# Side-chain replacements in an antibody Fv directed at FliL

The target is the flagellar protein FliL from Dissulfurispira sp., possibly a single domain of it: MQLDPFITNIGSGKRFLKFSISIELSTPAMAEKAKAKTGMIRDAIIMLITSKTPDDVSSSEGKQQLKDELVTRLNQILGEDSIKNIYFTDFVMQ

The starting Fv, numbered sequentially along each of VH and VL: VH: QVQLQESGPGLVKPSETLSLTCSISGVSLSSALWSWIRQSPGKGLEWIGYIVVGGNANYNPSLKSRLTISVDTSKNQFSLKITSVTAADTAVYYCASIDFDMSFALAYWGQGTPVTVSS VL: EIVLTQSPATLSVSPGGRASLSCRASQSIGTELSWYQQKPGQAPRLVIYGDSNRATDISPRFSGSRSGTDFNLTISRMQSGDFAVYFCQQTKSDPYTFGQGTKLEIK

Folding the sequences together gives this model.
Amino acid sequence: MQLDPFITNIGSGKRFLKFSISIELSTPAMAEKAKAKTGMIRDAIIMLITSKTPDDVSSSEGKQQLKDELVTRLNQILGEDSIKNIYFTDFVMQ
Amino acid sequence: QVQLQESGPGLVKPSETLSLTCSISGVSLSSALWSWIRQSPGKGLEWIGYIVVGGNANYNPSLKSRLTISVDTSKNQFSLKITSVTAADTAVYYCASIDFDMSFALAYWGQGTPVTVSS
Amino acid sequence: EIVLTQSPATLSVSPGGRASLSCRASQSIGTELSWYQQKPGQAPRLVIYGDSNRATDISPRFSGSRSGTDFNLTISRMQSGDFAVYFCQQTKSDPYTFGQGTKLEIK
């Protein structure tokens, strides 16, 4: 499930992060539920990303931790074991 | 496709608050930066400010003390308020999208809404 | 604040001719300049971004260029739909400022 791109602030200055997320659902049946909750999903993603600093997301380790946190948060929204994985399909900081 | 539409009163009395809304269709508000621009015969095109979902508004310093730009993600809208308006605030007001990949150029524009500040 | 000075204020060109519009920045802005076309009663329309890249569906008759802080928009083989007002805008530094415009009119 590919989400529309995100853009938001990161850090305290005028820095921006543009990124795209693809969600791998555990079953095809989850697609309907995930689409119905797209607003909640996008809000949760924005809230988590905006809590991070540029340093938090600059390294491979930081990005992996962010993915793990996102999987946990989205499974709370959709129900346990709804999300198999997430992928950053684009990730640009400026 | 992506469409933007301004709405609000065309006439505002001096010292009152100008309030406009931009409705977006075809894309989520969190997928771009969103800007207000105005155009008047005396000042031409003037950037008012922009906002991003989850971030702060950024305002033109010449207007900053009177400006509020905000988002309503549930309605896929963003808005402009200018307090204490004068005749100098008479203009056509545009909302537009800022495209991150196009060097922050204004890729999509609303049709514009004229606002007159008059007694 | 970065000032963009456009010249000339008005440019008269015959149909089929070539127009060259100038925009000069008061300080370095790199390539972060865009050009907009505005016809009477319409919103501006993006023509060029990043000093030289054409926006979607813009004719290759439009080209942008830069030399230092001097930027140019060139329109070759002028057609009736090209006669409009053109604005430059910088997006290097807040506040994002516009030039005062060049009116391109039929000779």
């Amino acid at each position: 499930m590919q989400l529309d791109p995100f853009i938001t602030n990161i850090g305290s200055g005028k820095r921006f992060l543009k990124f795209s997320i693809s969600i791998e659902l555990s079953t095809p049946a989850m697609a309907e539920k995930a689409k119905a909750k797209t607003g909640m999903i996008r809000d949760a993603i924005i809230m988590l990303i905006t809590s991070k600093t540029p340093d938090d997301v600059s390294s491979s380790e930081g990005k992996q931790q962010l993915k793990d946190e996102l999987v946990t948060r989205l499974n709370q929204i959709l129900g346990e074991d709804s999300i198999k994985n997430i992928y950053f399909t684009d990730f640009v900081m400026q | 496709q992506v469409q933007l539409q301004e709405s609000g009163p065309g006439l505002v009395k001096p010292s009152e608050t100008l309030s406009l809304t931009c409705s977006i269709s075809g894309v989520s508000l969190s997928s771009a930066l969103w800007s207000w621009i105005r155009q008047s015969p005396g000042k031409g095109l003037e950037w008012i400010g922009y906002i991003v979902v989850g971030g702060n508004a950024n305002y033109n310093p010449s207007l900053k003390s009177r400006l509020t730009i905000s988002v309503d993600t549930s309605k896929n809208q963003f808005s402009l308020k200018i307090t204490s308006v004068t005749a100098a605030d008479t203009a056509v007001y545009y909302c537009a999208s800022i495209d991150f990949d196009m060097s922050f150029a204004l890729a999509y524009w609303g049709q514009g809404t004229p606002v007159t500040v008059s007694s | 604040e970065i000032v963009l000075t456009q010249s000339p204020a008005t440019l008269s060109v015959s149909p089929g001719g070539r127009a060259s519009l100038s925009c000069r920045a008061s300080q370095s802005i790199g390539t972060e300049l865009s050009w907009y076309q505005q016809k009477p009663g319409q919103a501006p329309r993006l023509v060029i971004y990043g000093d030289s890249n054409r926006a979607t569906d813009i004719s290759p008759r439009f080209s942008g260029s830069r030399s230092g802080t001097d930027f140019n928009l060139t329109i070759s083989r002028m057609q009736s739909g090209d006669f409009a007002v053109y604005f430059c805008q910088q997006t290097k530094s807040d506040p994002y400022t516009f030039g005062q415009g060049t009116k391109l009119e039929i000779k």

Every structure and binding outcome described here is computed rather than measured.

## VH Val53 to Ile, VH Asn56 to Tyr, VL Asp94 to Gln

In the starting design, the first incumbent, the backbones of VH Val53 and Asn56 hydrogen-bond to FliL Thr8 and Asn9, respectively, while VL Asp94 forms a salt bridge with FliL Lys14. The replacements are predicted to diminish binding greatly. No reliable pose emerges, leaving their separate effects unclear.

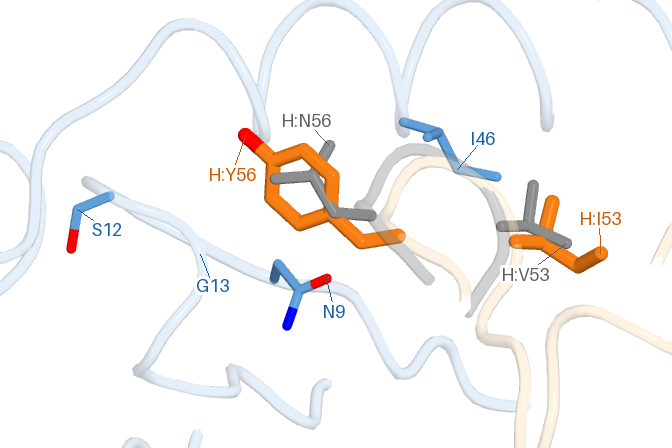
VH Asn56 to Tyr and Val53 to Ile (old side chains gray, new orange) beside FliL Asn9, Ser12, Gly13 and Ile46 (blue). Each close-up shows one of several predicted models, with close polar atoms joined by dashes; the discussion ignores those that don't recur across predictions.

## VH Gly54 to Asn, VH Asp101 to Gly

VH Gly54 grazes FliL Thr8, Ile46 and Thr50, and VH Asp101 forms a salt bridge with FliL Lys18. The variant scores far below the incumbent and cannot be placed confidently. Losing the charge pair is a plausible cause, although crowding at VH position 54 could contribute.

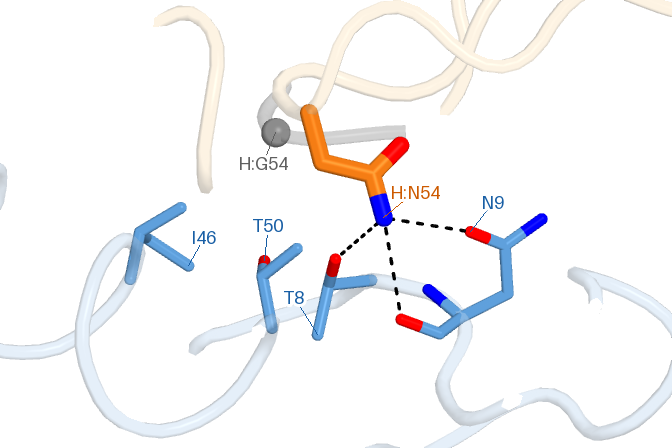
VH Gly54 to Asn near FliL Thr8, Asn9, Ile46 and Thr50.

## VH Leu33 to Ile, VH Tyr50 to Leu, VH Asn56 to Ala

VH Leu33 rests against FliL Ile7 and Phe16, VH Tyr50 also meets Phe16, and VH Asn56 bonds to FliL Asn9. The predicted effect is neutral, so the incumbent stays. All these contacts survive, although VH Ser28 and Ser31 lose theirs. Aliphatic side chains apparently suffice beside Phe16, and a backbone bond does not require asparagine.

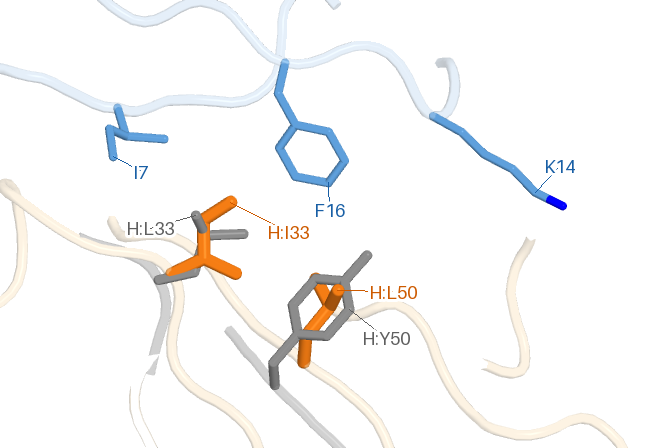
VH Leu33 to Ile and Tyr50 to Leu near FliL Ile7, Lys14 and Phe16.

## VH Val53 to Ile, VH Asn56 to Tyr

Larger side chains replace the VH residues whose backbones bond to FliL Thr8 and Asn9. The pair is disfavored by the calculation, with no dependable pose to explain why. The penalty is smaller than in the first variant, suggesting that VL Asp94 helps in this background.

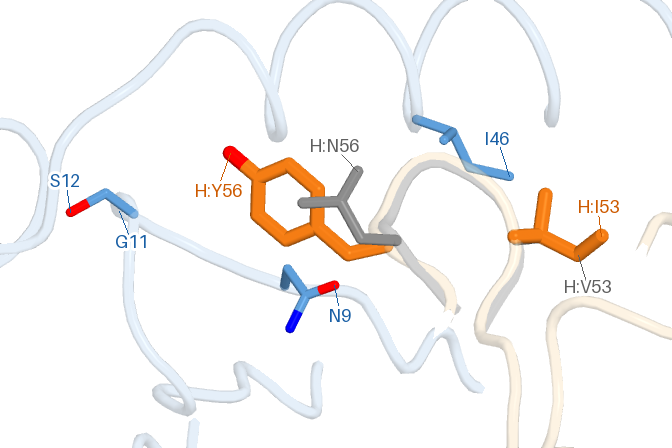
VH Asn56 to Tyr and Val53 to Ile near FliL Asn9, Gly11, Ser12 and Ile46.

## VH Asn56 to Tyr, VL Glu32 to Asp

VH Asn56 bonds to FliL Asn9, whereas VL Glu32 has no persistent partner on the target. The variant scores about level with the incumbent and is not retained. VH Tyr56 keeps the backbone bond, lies against Asn9 and bonds to the FliL Gly11 backbone, while VH Asn58 gains a bond to FliL Lys14. Tyrosine thus seems tolerated, though the added contacts bring no evident benefit.

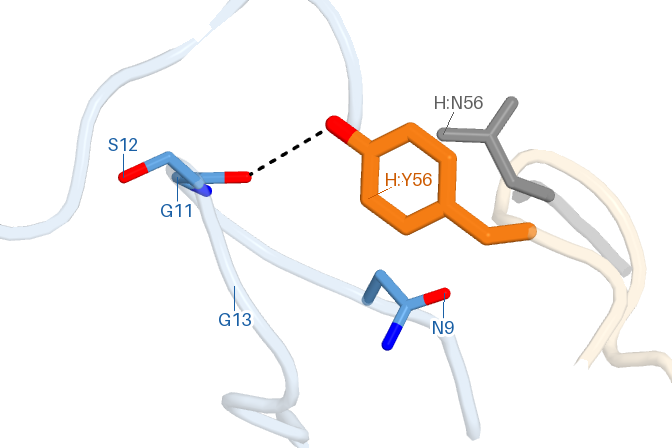
VH Asn56 to Tyr near FliL Asn9, Gly11, Ser12 and Gly13.

## VL Thr91 to Ser, VL Asp94 to Gln

VL Thr91 makes no lasting target contact, while VL Asp94 pairs with FliL Lys14. The predicted effect is negative, and the pose is uncertain. Removing the salt bridge may matter in this background, but an indirect effect of the serine cannot be excluded.

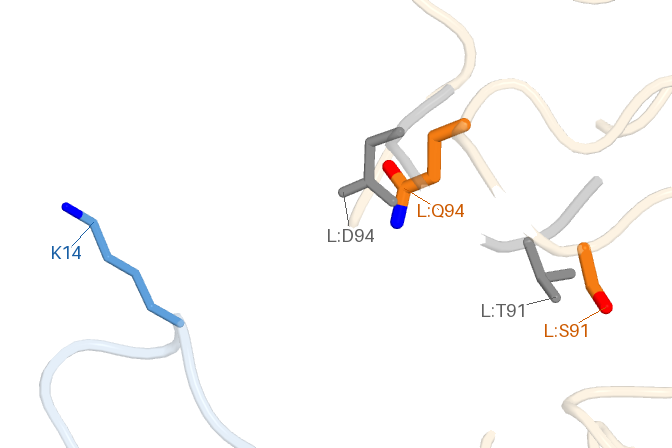
VL Asp94 to Gln and Thr91 to Ser, with FliL Lys14.

## VH Tyr50 to Leu, VH Asn58 to Leu

VH Tyr50 lies against FliL Phe16, and VH Asn58 only brushes FliL Lys14. This variant is predicted to boost binding and becomes the incumbent. Both leucines contact Phe16 and VH Phe100 reaches FliL Leu17, although VH Ser28 loses its packing and Ser30 its hydrogen bonds. Fuller hydrophobic cover of Phe16 may outweigh those losses.

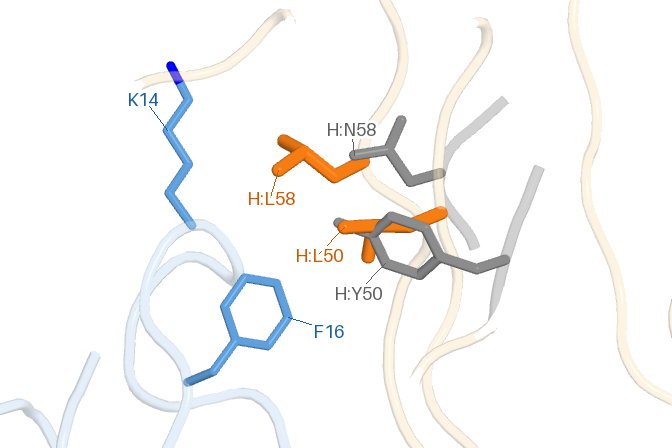
VH Tyr50 to Leu and Asn58 to Leu near FliL Lys14 and Phe16.

## VH Leu33 to Asp, VH Asn56 to Asp, VH Phe100 to Gly

VH Phe100 spans FliL Ile7, Phe16, Leu17, Lys18, Val92 and Gln94. VH Leu33 shares Ile7 and Phe16, and VH Asn56 bonds to FliL Asn9. The replacements are predicted to destabilize the complex severely, and no credible pose remains. Removing the ring while placing charge beside hydrophobic residues probably disrupts the interface core.

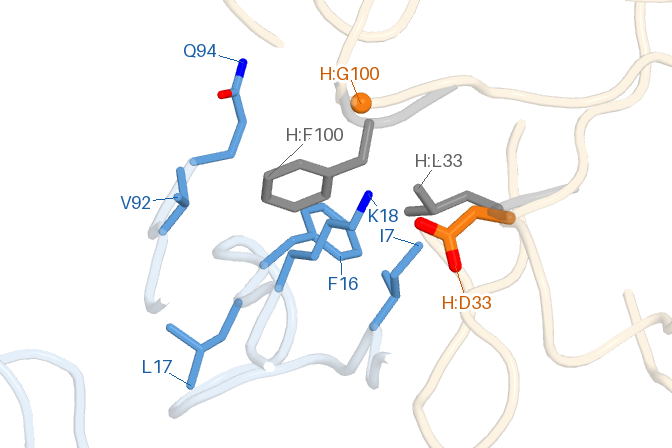
VH Phe100 to Gly and Leu33 to Asp, overlaid on the incumbent's pose near FliL Ile7, Phe16 and Val92.

## VH Val53 to Ile, VH Asn56 to Tyr, alongside Leu50 and Leu58

In the current incumbent, VH Val53 merely grazes FliL Ile7, and VH Asn56 still bonds to FliL Asn9. The pair is favored by the calculation and carried forward. VH Ile53 makes only marginal contact, but VH Tyr56 lies against FliL Asn9 and Phe16 and bonds to the Gly13 backbone. VH Val52 takes over from VH Leu58 at Phe16, and VL Asp94 regains its salt bridge. Because the same pair was disfavored earlier, its value appears to depend on the neighboring side chains.

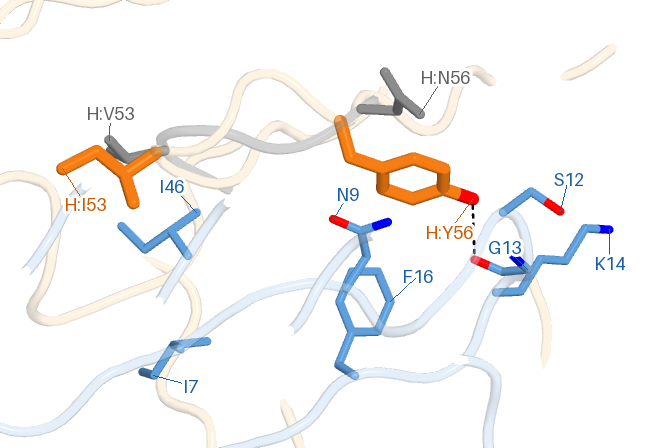
VH Asn56 to Tyr and Val53 to Ile near FliL Ile7, Asn9, Gly13 and Phe16.

## VH Gly54 to Asp, VH Tyr56 to Gln

VH Gly54 skims FliL Ile46, while VH Tyr56 engages FliL Asn9, Gly13 and Phe16. The variant scores below the incumbent. VH Asp54 gains a hydrogen bond to FliL Thr8, but VH Gln56 retains only Asn9. The new bond may not compensate for the lost ring.

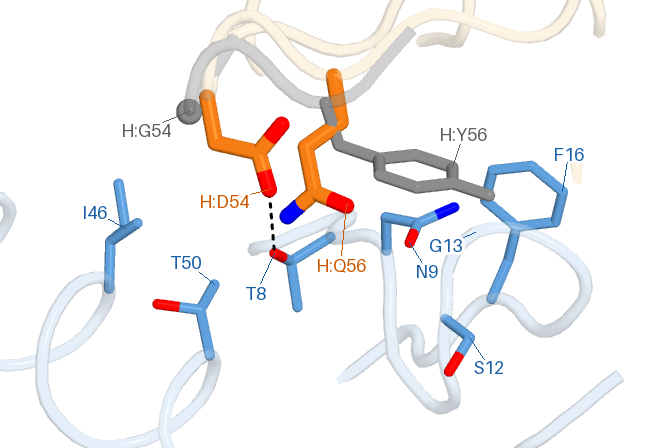
VH Tyr56 to Gln and Gly54 to Asp near FliL Thr8, Asn9, Gly13 and Phe16.

## VH Phe100 to Val, VL Asp94 to Gln

VH Phe100 covers the FliL strands, and VL Asp94 pairs with FliL Lys14. The predicted effect is strongly negative, with no trustworthy pose. Valine is probably too short to span the same surface, though the charge is lost simultaneously.

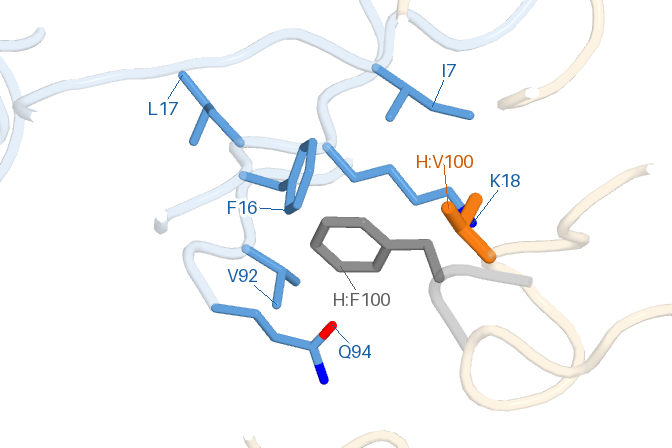
VH Phe100 to Val near FliL Ile7, Phe16, Lys18 and Val92.

## VH Leu33 to His, VH Asp101 to Asn

VH Leu33 contacts FliL Ile7 and Phe16, and VH Asp101 pairs with FliL Lys18. The calculation heavily disfavors this variant and leaves its placement unresolved. A polar ring on the hydrophobic patch, the missing salt bridge, or both could be responsible.

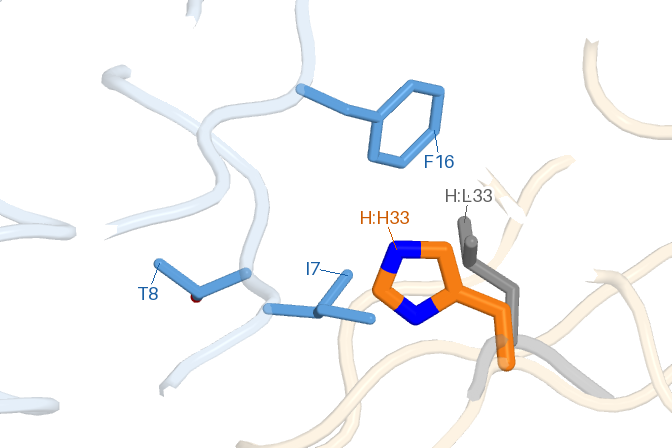
VH Leu33 to His, overlaid on the incumbent's pose near FliL Ile7, Thr8 and Phe16.

## VH Val52 to Leu, VH Tyr56 to His, VH Phe100 to Leu

All three original residues touch FliL Phe16, with VH Val52 also meeting FliL Thr8. Replacing them is predicted to diminish binding sharply, and no convincing pose is found. Since both leucines preserve hydrophobicity, shape may matter too, although the histidine confounds that inference.

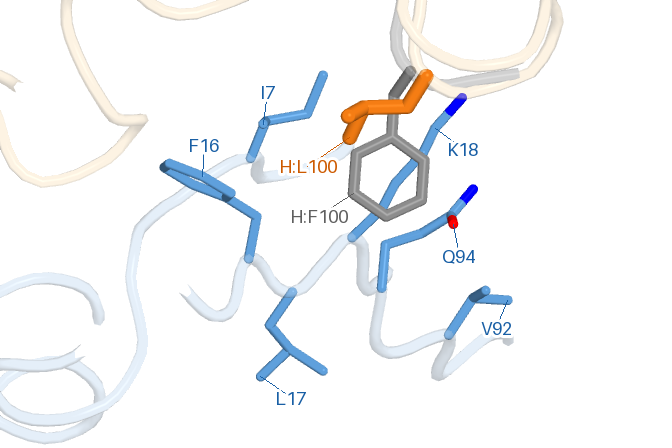
VH Phe100 to Leu, overlaid on the incumbent's pose near FliL Ile7, Phe16 and Val92.

## VH Ser30 to Asn, VH Leu33 to Tyr, VH Phe104 to Pro

VH Ser30 brushes FliL Pro5, Ile7 and Arg42, VH Leu33 meets FliL Ile7 and Phe16, and VH Phe104 meets FliL Phe16 and Gln94. The variant scores far below the incumbent, without a settled pose. Tyrosine may crowd the patch, while proline removes an aromatic contact and could distort CDR-H3.

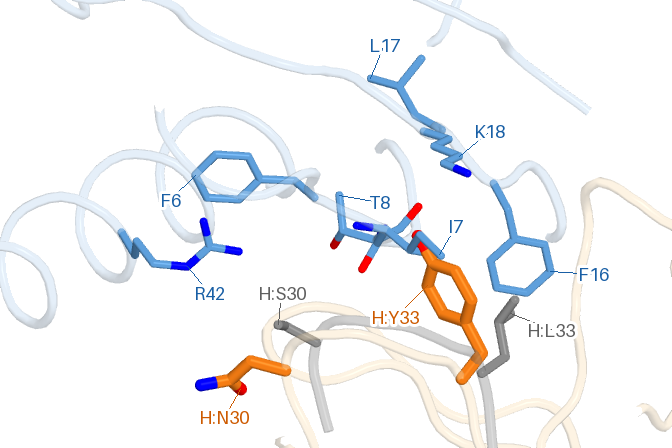
VH Leu33 to Tyr and Ser30 to Asn, overlaid on the incumbent's pose near FliL Ile7, Phe16 and Arg42.

## VH Leu33 to Ser, VL Asp94 to Lys

VH Leu33 covers FliL Ile7 and Phe16, and VL Asp94 offsets the charge of FliL Lys14. The replacements are predicted to destabilize the complex greatly. The geometry is uncertain, but serine likely leaves a cavity and lysine may repel Lys14.

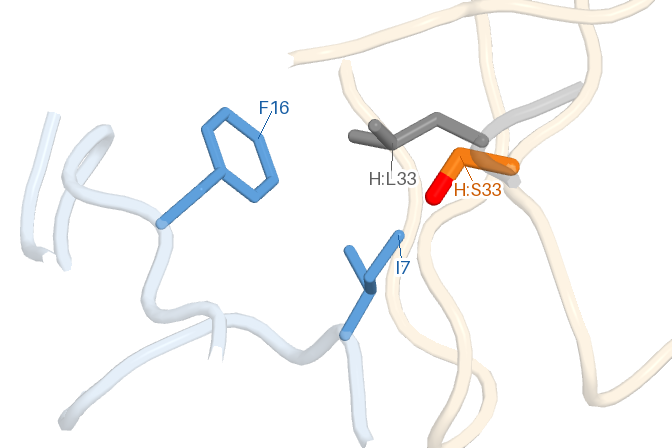
VH Leu33 to Ser, overlaid on the incumbent's pose near FliL Ile7 and Phe16.

## VH Ala32 to Tyr, VH Leu58 to Gln, VH Phe100 to Met

VH Ala32 grazes FliL Ile7, VH Leu58 rests on FliL Lys14, and VH Phe100 spans the target's strands. Here the predicted effect is negative. VH Tyr32 and Gln58 make only glancing contacts. VH Met100 keeps FliL Ile7, Phe16 and Lys18 but loses Leu17, Val92 and Gln94, suggesting that a flexible chain covers this surface less well than a ring.

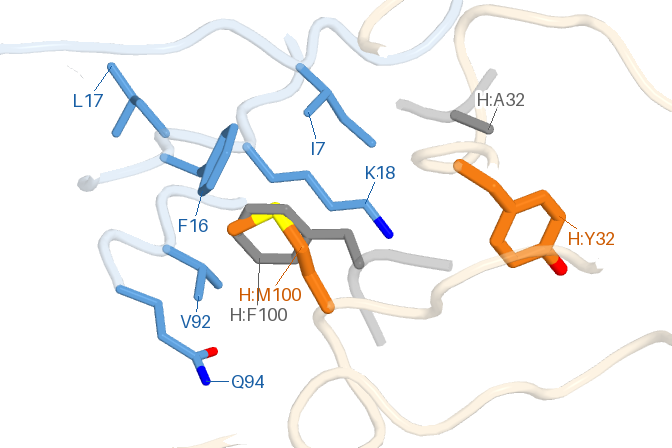
VH Phe100 to Met and Ala32 to Tyr near FliL Ile7, Phe16, Lys18 and Val92.

## VH Leu50 to Val, VH Leu58 to Asn, VL Asp94 to Gln

VH Leu50 touches FliL Phe16, while VH Leu58 and VL Asp94 meet FliL Lys14, the latter through a salt bridge. The variant scores above the incumbent and succeeds it. VH Val50 scarcely reaches Phe16, and VH Asn58 and VL Gln94 both lie against Lys14. VH Tyr56 leaves Phe16, gaining hydrogen bonds to FliL Asn9 and Gly11 and contact with Ser12. A closer fit to this loop may offset the lost salt bridge, but no single replacement can be credited.

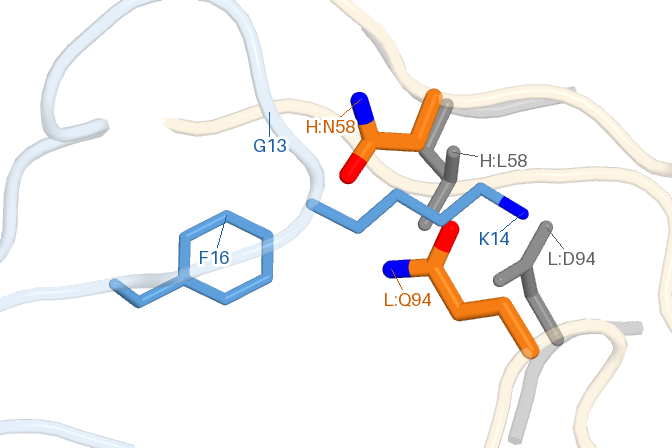
VL Asp94 to Gln and VH Leu58 to Asn near FliL Gly13, Lys14 and Phe16.

## The resulting design and what FliL asks of a binder

The best design overall carries VH Tyr50 to Val, Val53 to Ile and Asn56 to Tyr, with VL Asp94 to Gln. It scores far above the start, and its interface is predicted with moderate confidence.

Its sequence: VH: QVQLQESGPGLVKPSETLSLTCSISGVSLSSALWSWIRQSPGKGLEWIGVIVIGGYANYNPSLKSRLTISVDTSKNQFSLKITSVTAADTAVYYCASIDFDMSFALAYWGQGTPVTVSS VL: EIVLTQSPATLSVSPGGRASLSCRASQSIGTELSWYQQKPGQAPRLVIYGDSNRATDISPRFSGSRSGTDFNLTISRMQSGDFAVYFCQQTKSQPYTFGQGTKLEIK

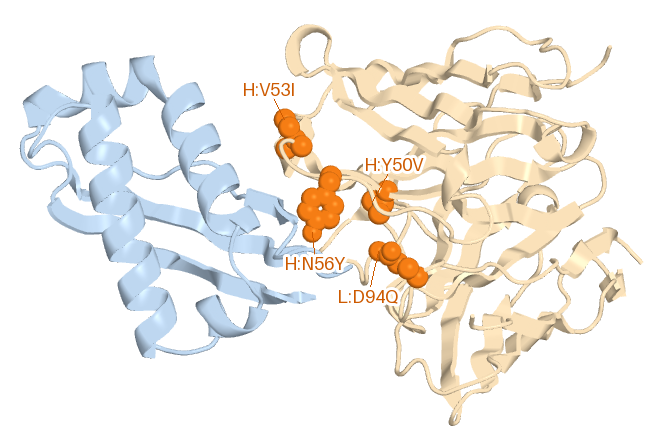
The final complex, with FliL pale blue, the Fv pale orange and side chains that differ from the start as orange spheres.

The predictions favor hydrophobic cover around FliL Ile7 and Phe16, supplied by leucine or isoleucine at VH position 33 and phenylalanines at VH positions 100 and 104, with VH Asp101 pairing with FliL Lys18. VH Val52 rests on FliL Thr8, and, given suitable neighbors, VH Tyr56 fits the target loop from Asn9 to Ser12. VH position 50 accepts a smaller aliphatic residue, and in the final context neutral VH Asn58 and VL Gln94 suffice at FliL Lys14.

The calculation disfavors variants with polar or aromatic residues at VH position 33, a lost ring at VH 100 or 104, no acid at VH 101, a side chain at VH 54, or lysine at VL 94. Each of these replacements comes with others, so the individual cautions remain inferences.